Designing a nanobody against an MftR C-terminal domain

A phenylalanine on a helix is the landmark of this site, the lone aromatic side chain among aliphatic and charged neighbours. It belongs to the target, the MftR C-terminal domain-containing protein of Actinorhabdospora filicis.

Target sequence: MRELAIEDLRLLIGQRIGLEFVIPVALERLRDDPLSAGDLYPGDLLTAVLRVLATFWKAQPALACQLREILADVTDRPTEIADAIEAFSTGR

Starting nanobody: QVQLQESGGGLVQAGGSLKLSCTASGLTSSRSLLGWFRQIARKKREFVASINTSDGSTNYLDSVKGRFIISRDDAKNTLYLQMNSLKPEDTAVYYCAAIEMVLRGGRYVLYLYWGQGTQVTVSS

Co-folded model of the target and the binder:
């Protein structure tokens, strides 16, 4: 038995495995710290979440709303985060 | 305590079929993802298939789509993987896996559980 860490969440999201389970937990972690990091860089979890396909967010409008609330608190937007936010916003 | 036990592995000729079973006990959450991974010799474990226990939706590795079918029997707490049209490259140790969402200290946590694995060998 192993508790999933930030890196585990990032990998599962990137592979589109179990999104309906993983995304709510990822958003919970991102609400605490939007720049939470797995193994790659600060904000790599947020970037992975933002790049989830629009069809998921259409089916889960409450989760999309939570993500938009988190983004309202992200004032420092390095290029990779800014690009991921643009991708999320244009798919909605 | 969660326990996953695989069975049904073995030796099969290319083009043949096998059905893997995994009995799951001790899952306490109504929200879990059940699935199969495999480990080909000297490679990382790779995802094969999953089924969401709440809505029955399934997901598959592209190279097994159309050949493998994941299913489960809720009454028996048993997960299945029907493997058809087997190829030598499907030779691997197959692992049953579960991701359980649990409430702990007022927040949700995900736990990952593994079975012990069952060997599938496909000969030509």
């Amino acid at each position: 038995m192993r508790e999933l860490a930030i890196e585990d969440l990032r990998l599962l999201i990137g592979q589109r495995i179990g999104l309906e389970f993983v995304i709510p937990v990822a958003l919970e972690r991102l609400r605490d710290d939007p720049l939470s990091a797995g193994d790659l860089y600060p904000g790599d979890l947020l970037t992975a979440v933002l790049r989830v396909l629009a069809t998921f967010w259409k089916a889960q409008p409450a989760l999309a709303c939570q993500l938009r609330e988190i983004l309202a608190d992200v004032t420092d937007r390095p290029t990779e985060i800014a690009d991921a936010i643009e991708a999320f916003s244009t798919g909605r | 305590q969660v326990q996953l036990q695989e069975s049904g592995g073995g030796l099969v000729q290319a083009g043949g079929s096998l059905k893997l079973s995994c009995t799951a006990s001790g899952l306490t959450s109504s929200r879990s993802l059940l699935g199969w991974f495999r480990q080909i010799a000297r490679k990382k474990r790779e995802f094969v298939a999953s089924i969401n226990t709440s809505d029955g939706s399934t997901n598959y590795l592209d190279s097994v789509k159309g050949r493998f079918i994941i299913s489960r029997d809720d009454a028996k707490n048993t997960l299945y993987l029907q493997m058809n049209s087997l190829k030598p490259e499907d030779t691997a140790v197959y692992y049953c896996a579960a991701i359980e969402m649990v409430l702990r200290g007022g927040r949700y946590v995900l736990y990952l559980y593994w079975g012990q694995g069952t060997q599938v060998t496909v000969s030509s």

Numbering is sequential along each chain, with no antibody scheme. All structures and binding outcomes here are computed, and none is measured.

At the start, all three binder CDRs touch the landmark, target Phe21. CDR3 also runs along the target's N-terminal segment, Met1 to Leu4, and reaches the helical residues Glu28, Arg29 and Asp32. Each variant is made from the incumbent, the best design so far, and ranked against it by predicted binding. Substitutions are always in the binder.

1. Tyrosine 111 to histidine changes a CDR3 residue that rests on target Met1 and Glu3. The variant ranks higher and becomes the incumbent. His111 keeps both contacts. A smaller polar ring may suit the acidic neighbour, though the contacts show no clear cause.

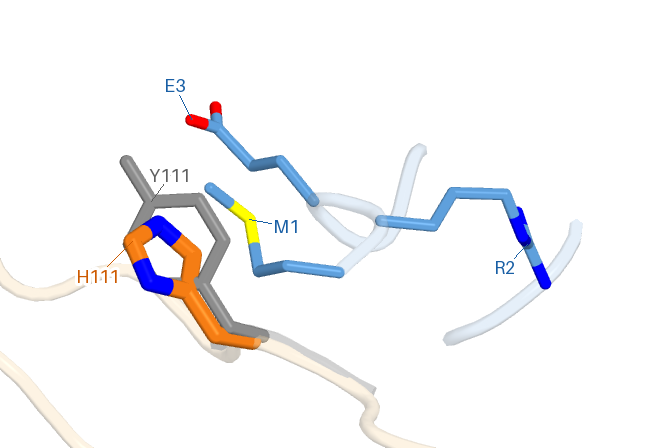
Tyrosine 111 to histidine beside target Met1, Arg2 and Glu3, with the old side chain gray, the new one orange and target residues blue. Here and below, any dashes link polar atoms that lie close in one sampled model; only those that persist from model to model count as bonds in the text.

2. Tyrosine 108 to phenylalanine comes with histidine 111 to glutamine. Tyr108 lies against target Glu28 and makes backbone hydrogen bonds to Glu28 and Arg29, while His111 touches Met1 and Glu3. The pair ranks lower. Phe108 loses the bond to Arg29 and Gln111 leaves Glu3, so either could be responsible.

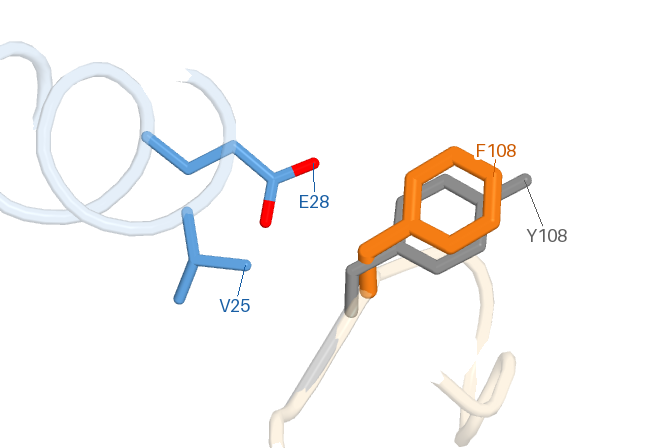
Tyrosine 108 to phenylalanine, with target Val25 and Glu28.

3. Leucine 110 to proline is combined with histidine 111 to phenylalanine. Next to His111 and its contacts with target Met1 and Glu3, Leu110 pairs its backbone with target Leu4 and nestles against Leu4, Val22 and Val25. This variant ranks far lower, and no reliable binding arrangement is predicted. Proline lacks an amide hydrogen and could disrupt the pairing, but Phe111 may share the blame.

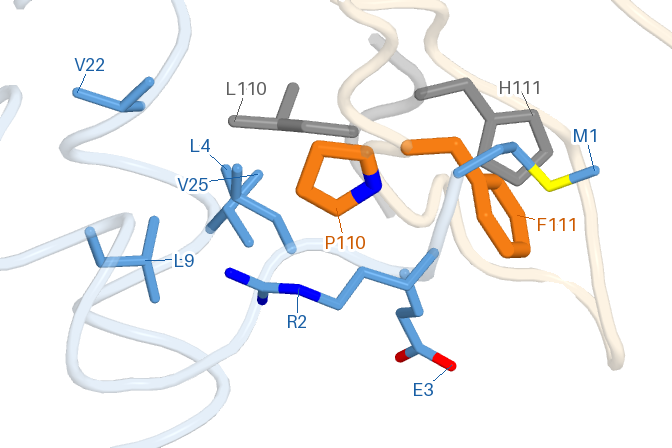
Leucine 110 to proline and histidine 111 to phenylalanine, among target Met1 to Leu4, Leu9, Val22 and Val25.

4. Serine 57 to aspartate and leucine 112 to aspartate are tried together. Ser57 in CDR2 grazes target Glu20, and Leu112 pairs its backbone with Arg2 while covering Leu4. The result ranks far lower. Asp57 finds no lasting partner, and binder Tyr108 loses its bond to Arg29. Asp112 keeps its predecessor's contacts and adds a salt bridge to Arg2. Placing carboxylates near hydrophobic Leu4 and acidic Glu20 may cost more than that bridge repays.

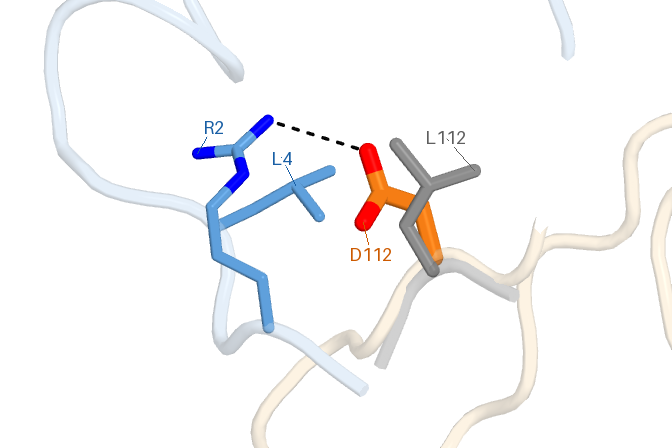
Leucine 112 to aspartate, with target Arg2 and Leu4.

5. Leucine 112 to methionine alters the same contact with target Arg2 and Leu4. It ranks about level, and the incumbent stays. Met112 preserves both interactions, while binder Arg107 gains contact with Arg29 and binder Ile99 leaves Leu4. Either hydrophobic side chain seems to serve here.

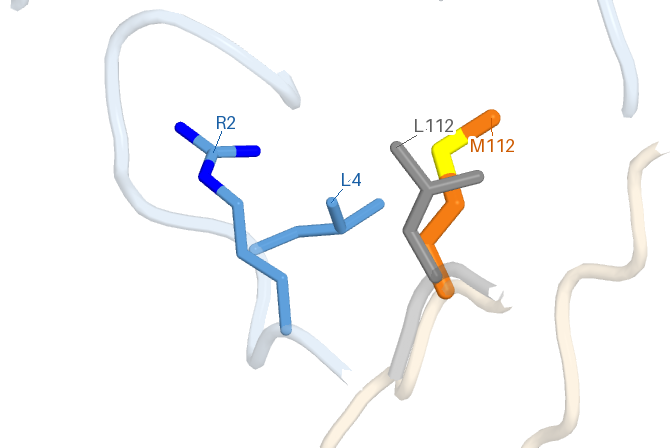
Leucine 112 to methionine, with target Arg2 and Leu4.

6. Arginine 107 to tyrosine replaces a CDR3 residue that forms a salt bridge with target Asp32 but sits near the like charge of Arg29. The ranking is essentially unchanged, so the substitution is set aside. Tyr107 leans on Glu28 instead. Losing an attraction and a repulsion together may roughly cancel.

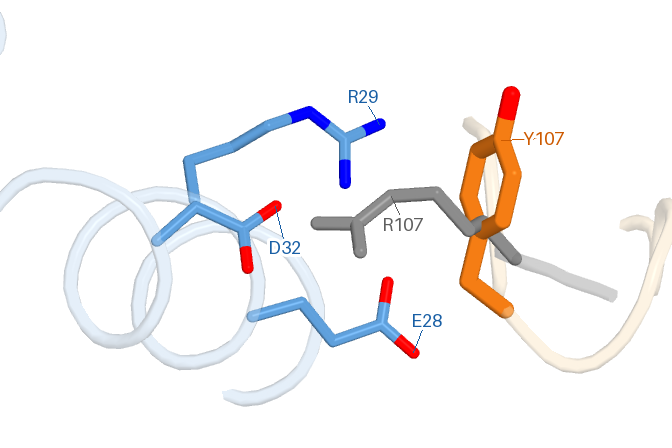
Arginine 107 to tyrosine, with target Glu28, Arg29 and Asp32.

7. Aspartate 55 to asparagine now accompanies arginine 107 to tyrosine. Asp55 in CDR2 lies close to target Glu20, acid against acid, and Arg107 sits by Arg29 and Asp32 as before. Together they rank higher, and both are carried forward. Asn55 hydrogen-bonds to Glu20, while Tyr107 now touches and hydrogen-bonds to Asp32. Since the tyrosine alone made little difference, relief of the repulsion at Glu20 is the likelier cause.

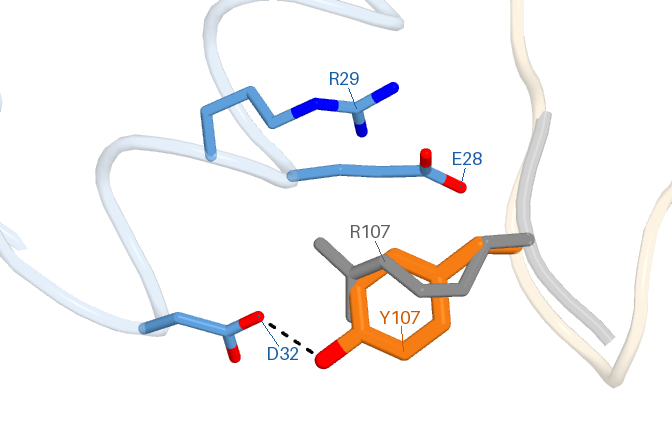
Arginine 107 to tyrosine in this variant, with target Glu28, Arg29 and Asp32.

8. Valine 109 to glutamate changes a CDR3 side chain lying against target Glu3. It ranks far lower. Glu109 still touches Glu3, now like charge against like, and binder Arg104 loses its salt bridge to that residue. Repulsion and the lost bridge plausibly compound each other.

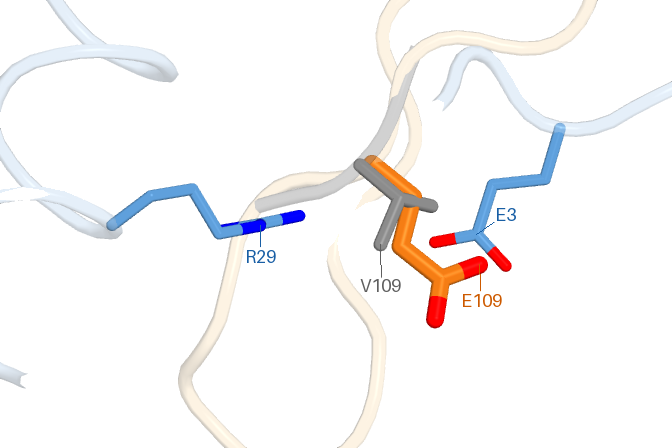
Valine 109 to glutamate, with target Glu3 and Arg29.

9. Glycine 106 to leucine joins tyrosine 108 to histidine. Gly106 only brushes target Glu28, whereas Tyr108 rests on it and makes backbone bonds to Glu28 and Arg29. The variant ranks higher and takes over as incumbent. Leu106 has no consistent target contact. His108 keeps the old interactions and adds a hydrogen bond to Glu28, a plausible source of the gain, although an effect of Leu106 on loop shape cannot be excluded.

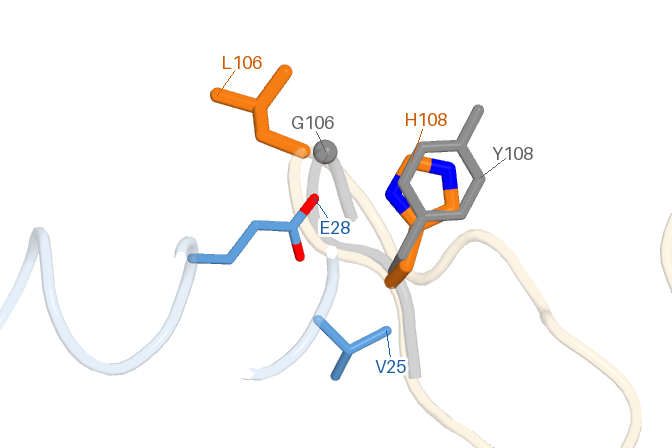
Tyrosine 108 to histidine and glycine 106 to leucine, with target Val25 and Glu28.

10. Threonine 53 to valine alters a CDR2 residue with no stable contact to the target. This ranks higher and is kept. Val53 makes no such contact either, but binder Leu110 now also reaches target Phe21. The benefit is presumably indirect, perhaps a small resettling of the loops.

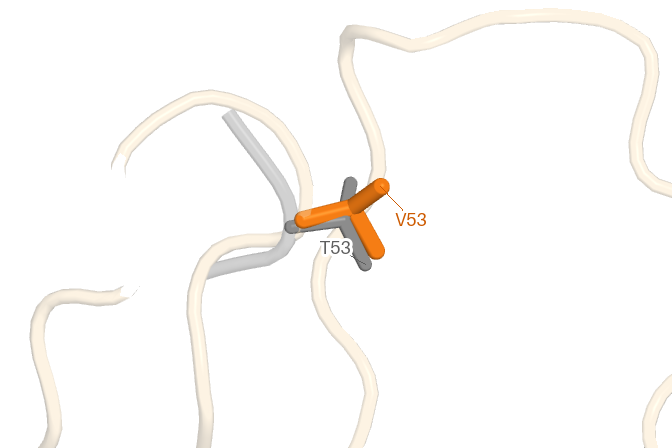
Threonine 53 to valine, with no target residue near enough to draw.

11. Leucine 110 to glutamate replaces the residue now touching target Leu4, Phe21, Val22 and Val25. The variant ranks far lower, with no trustworthy model of the complex. A carboxylate is costly to bury, so this hydrophobic hollow probably cannot accommodate one.

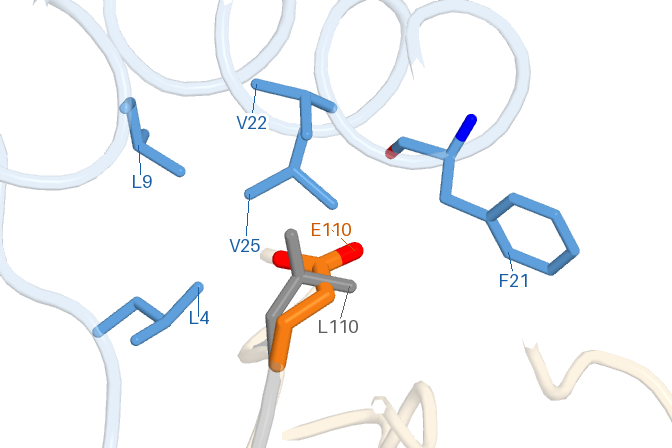
Leucine 110 to glutamate, laid onto the earlier design's pose among target Leu4, Leu9, Phe21, Val22 and Val25.

12. Serine 57 to proline revisits the glancing contact with target Glu20. It ranks lower. Pro57 has no persistent partner, although binder Asn59 gains a hydrogen bond to the backbone of target Arg16. The contacts leave the drop unexplained, but proline may strain CDR2.

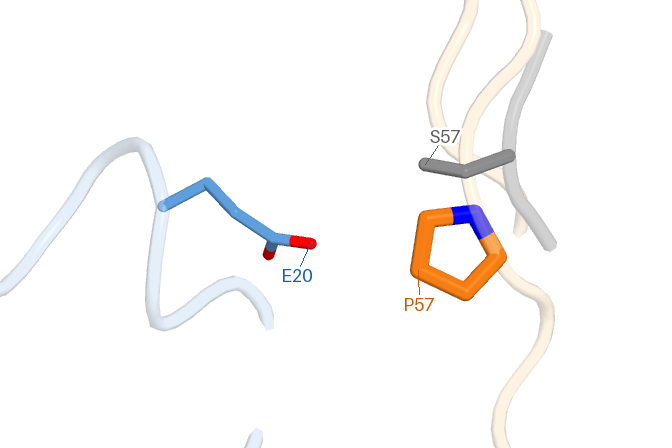
Serine 57 to proline, with target Glu20.

13. Histidine 108 to aspartate changes the ring that touches and hydrogen-bonds to target Glu28, at a position with backbone bonds to Glu28 and Arg29. The aspartate ranks lower. Of those interactions only the backbone bond to Glu28 survives, and the two carboxylates now lie close together, where they probably repel.

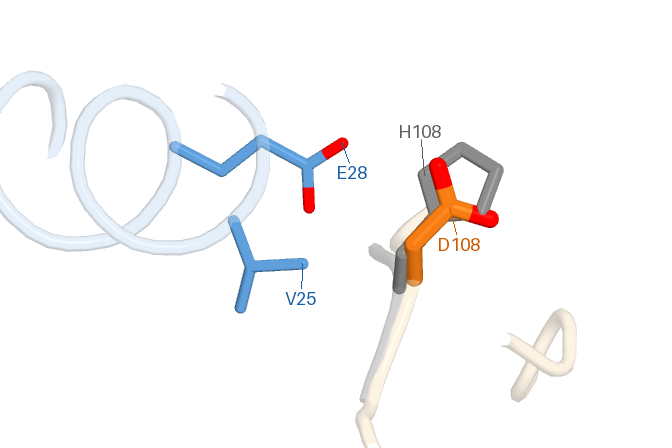
Histidine 108 to aspartate, with target Val25 and Glu28.

14. Arginine 104 to tyrosine is paired with histidine 108 to methionine. Arg104 holds the salt bridge to target Glu3, and His108 engages Glu28 and Arg29. The combination ranks far lower. Tyr104 has no steady partner, and Met108 keeps the backbone bonds and spreads over Pro24, Val25 and Glu28 without histidine's extra hydrogen bond. Binder Tyr107 shifts from Asp32 to Arg29, and binder His111 loses a hydrogen bond it has acquired to Glu3. The added packing seems not to repay the polar losses, though the two substitutions cannot be separated.

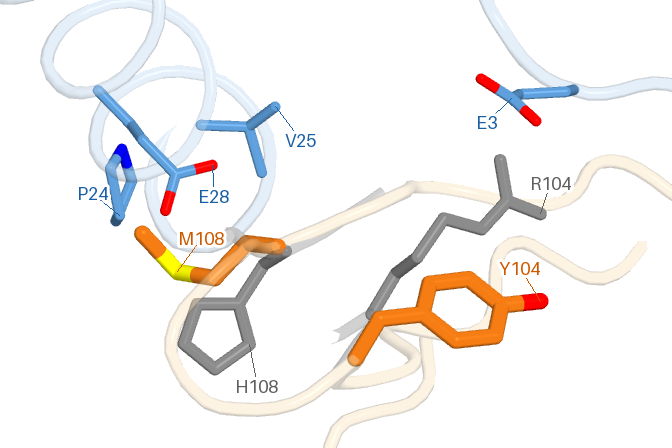
Histidine 108 to methionine and arginine 104 to tyrosine, with target Glu3, Pro24, Val25 and Glu28.

15. Serine 32 to tyrosine enlarges a CDR1 residue at the fringe of target Phe21. The variant ranks lower. Tyr32 still only skims the ring, while binder Leu33 and Leu110 both lose contact with it, and Asn59 gains the bond to the target's Arg16 backbone. The added bulk may disturb the packing around Phe21.

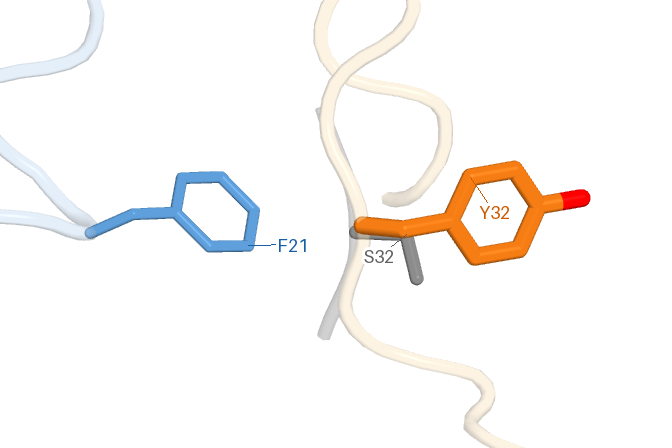
Serine 32 to tyrosine, with target Phe21.

16. Methionine 101 to tyrosine changes a CDR3 residue pressed against target Phe21. It ranks lower. Tyr101 sits on Val25 instead, which suggests that flexible methionine fits against Phe21 better than a rigid ring does.

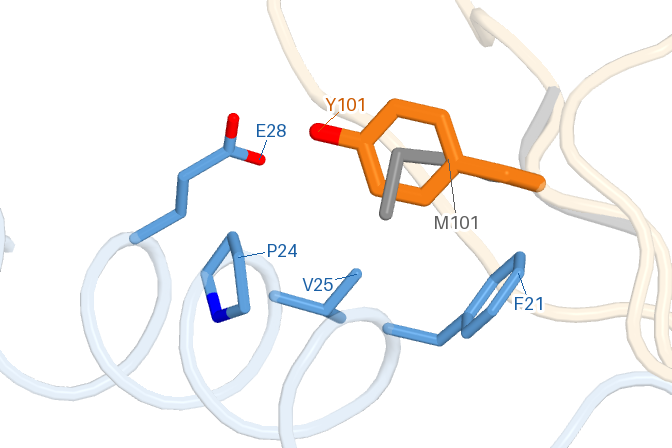
Methionine 101 to tyrosine, with target Phe21, Pro24, Val25 and Glu28.

The best design overall is variant 10, which ranks far higher than the start and has a confidently predicted interface. It carries Val53, Asn55, Leu106, Tyr107, His108 and His111.

Final nanobody: QVQLQESGGGLVQAGGSLKLSCTASGLTSSRSLLGWFRQIARKKREFVASINVSNGSTNYLDSVKGRFIISRDDAKNTLYLQMNSLKPEDTAVYYCAAIEMVLRGLYHVLHLYWGQGTQVTVSS

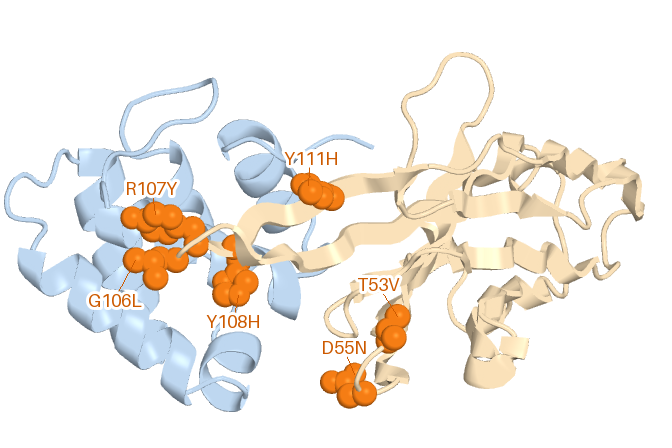
The final complex, with the target pale blue, the binder pale orange and side chains that differ from the start as orange spheres.

The predictions favor a hydrophobic centre. Binder Leu110 fills the hollow between target Leu4, Phe21, Val22 and Val25, Leu33 and Met101 flank Phe21, and framework Phe37 and Phe47 cover Ile17. Binder positions 110 and 112 pair their backbones with the target's N-terminal segment, and leucine or methionine serves at 112.

Around that centre, the predictions favor partners for the target's acids: Arg104 and His111 for Glu3, His108 for Glu28, tyrosine or arginine at 107 for Asp32, and neutral amides near Glu20, where binder Asn52 supplies the hydrogen bond in the final model. They disfavor carboxylates at binder positions 108, 109 and 110, and probably at 55, along with tyrosine at 32 or 101 and proline at 57 or, less certainly, at 110.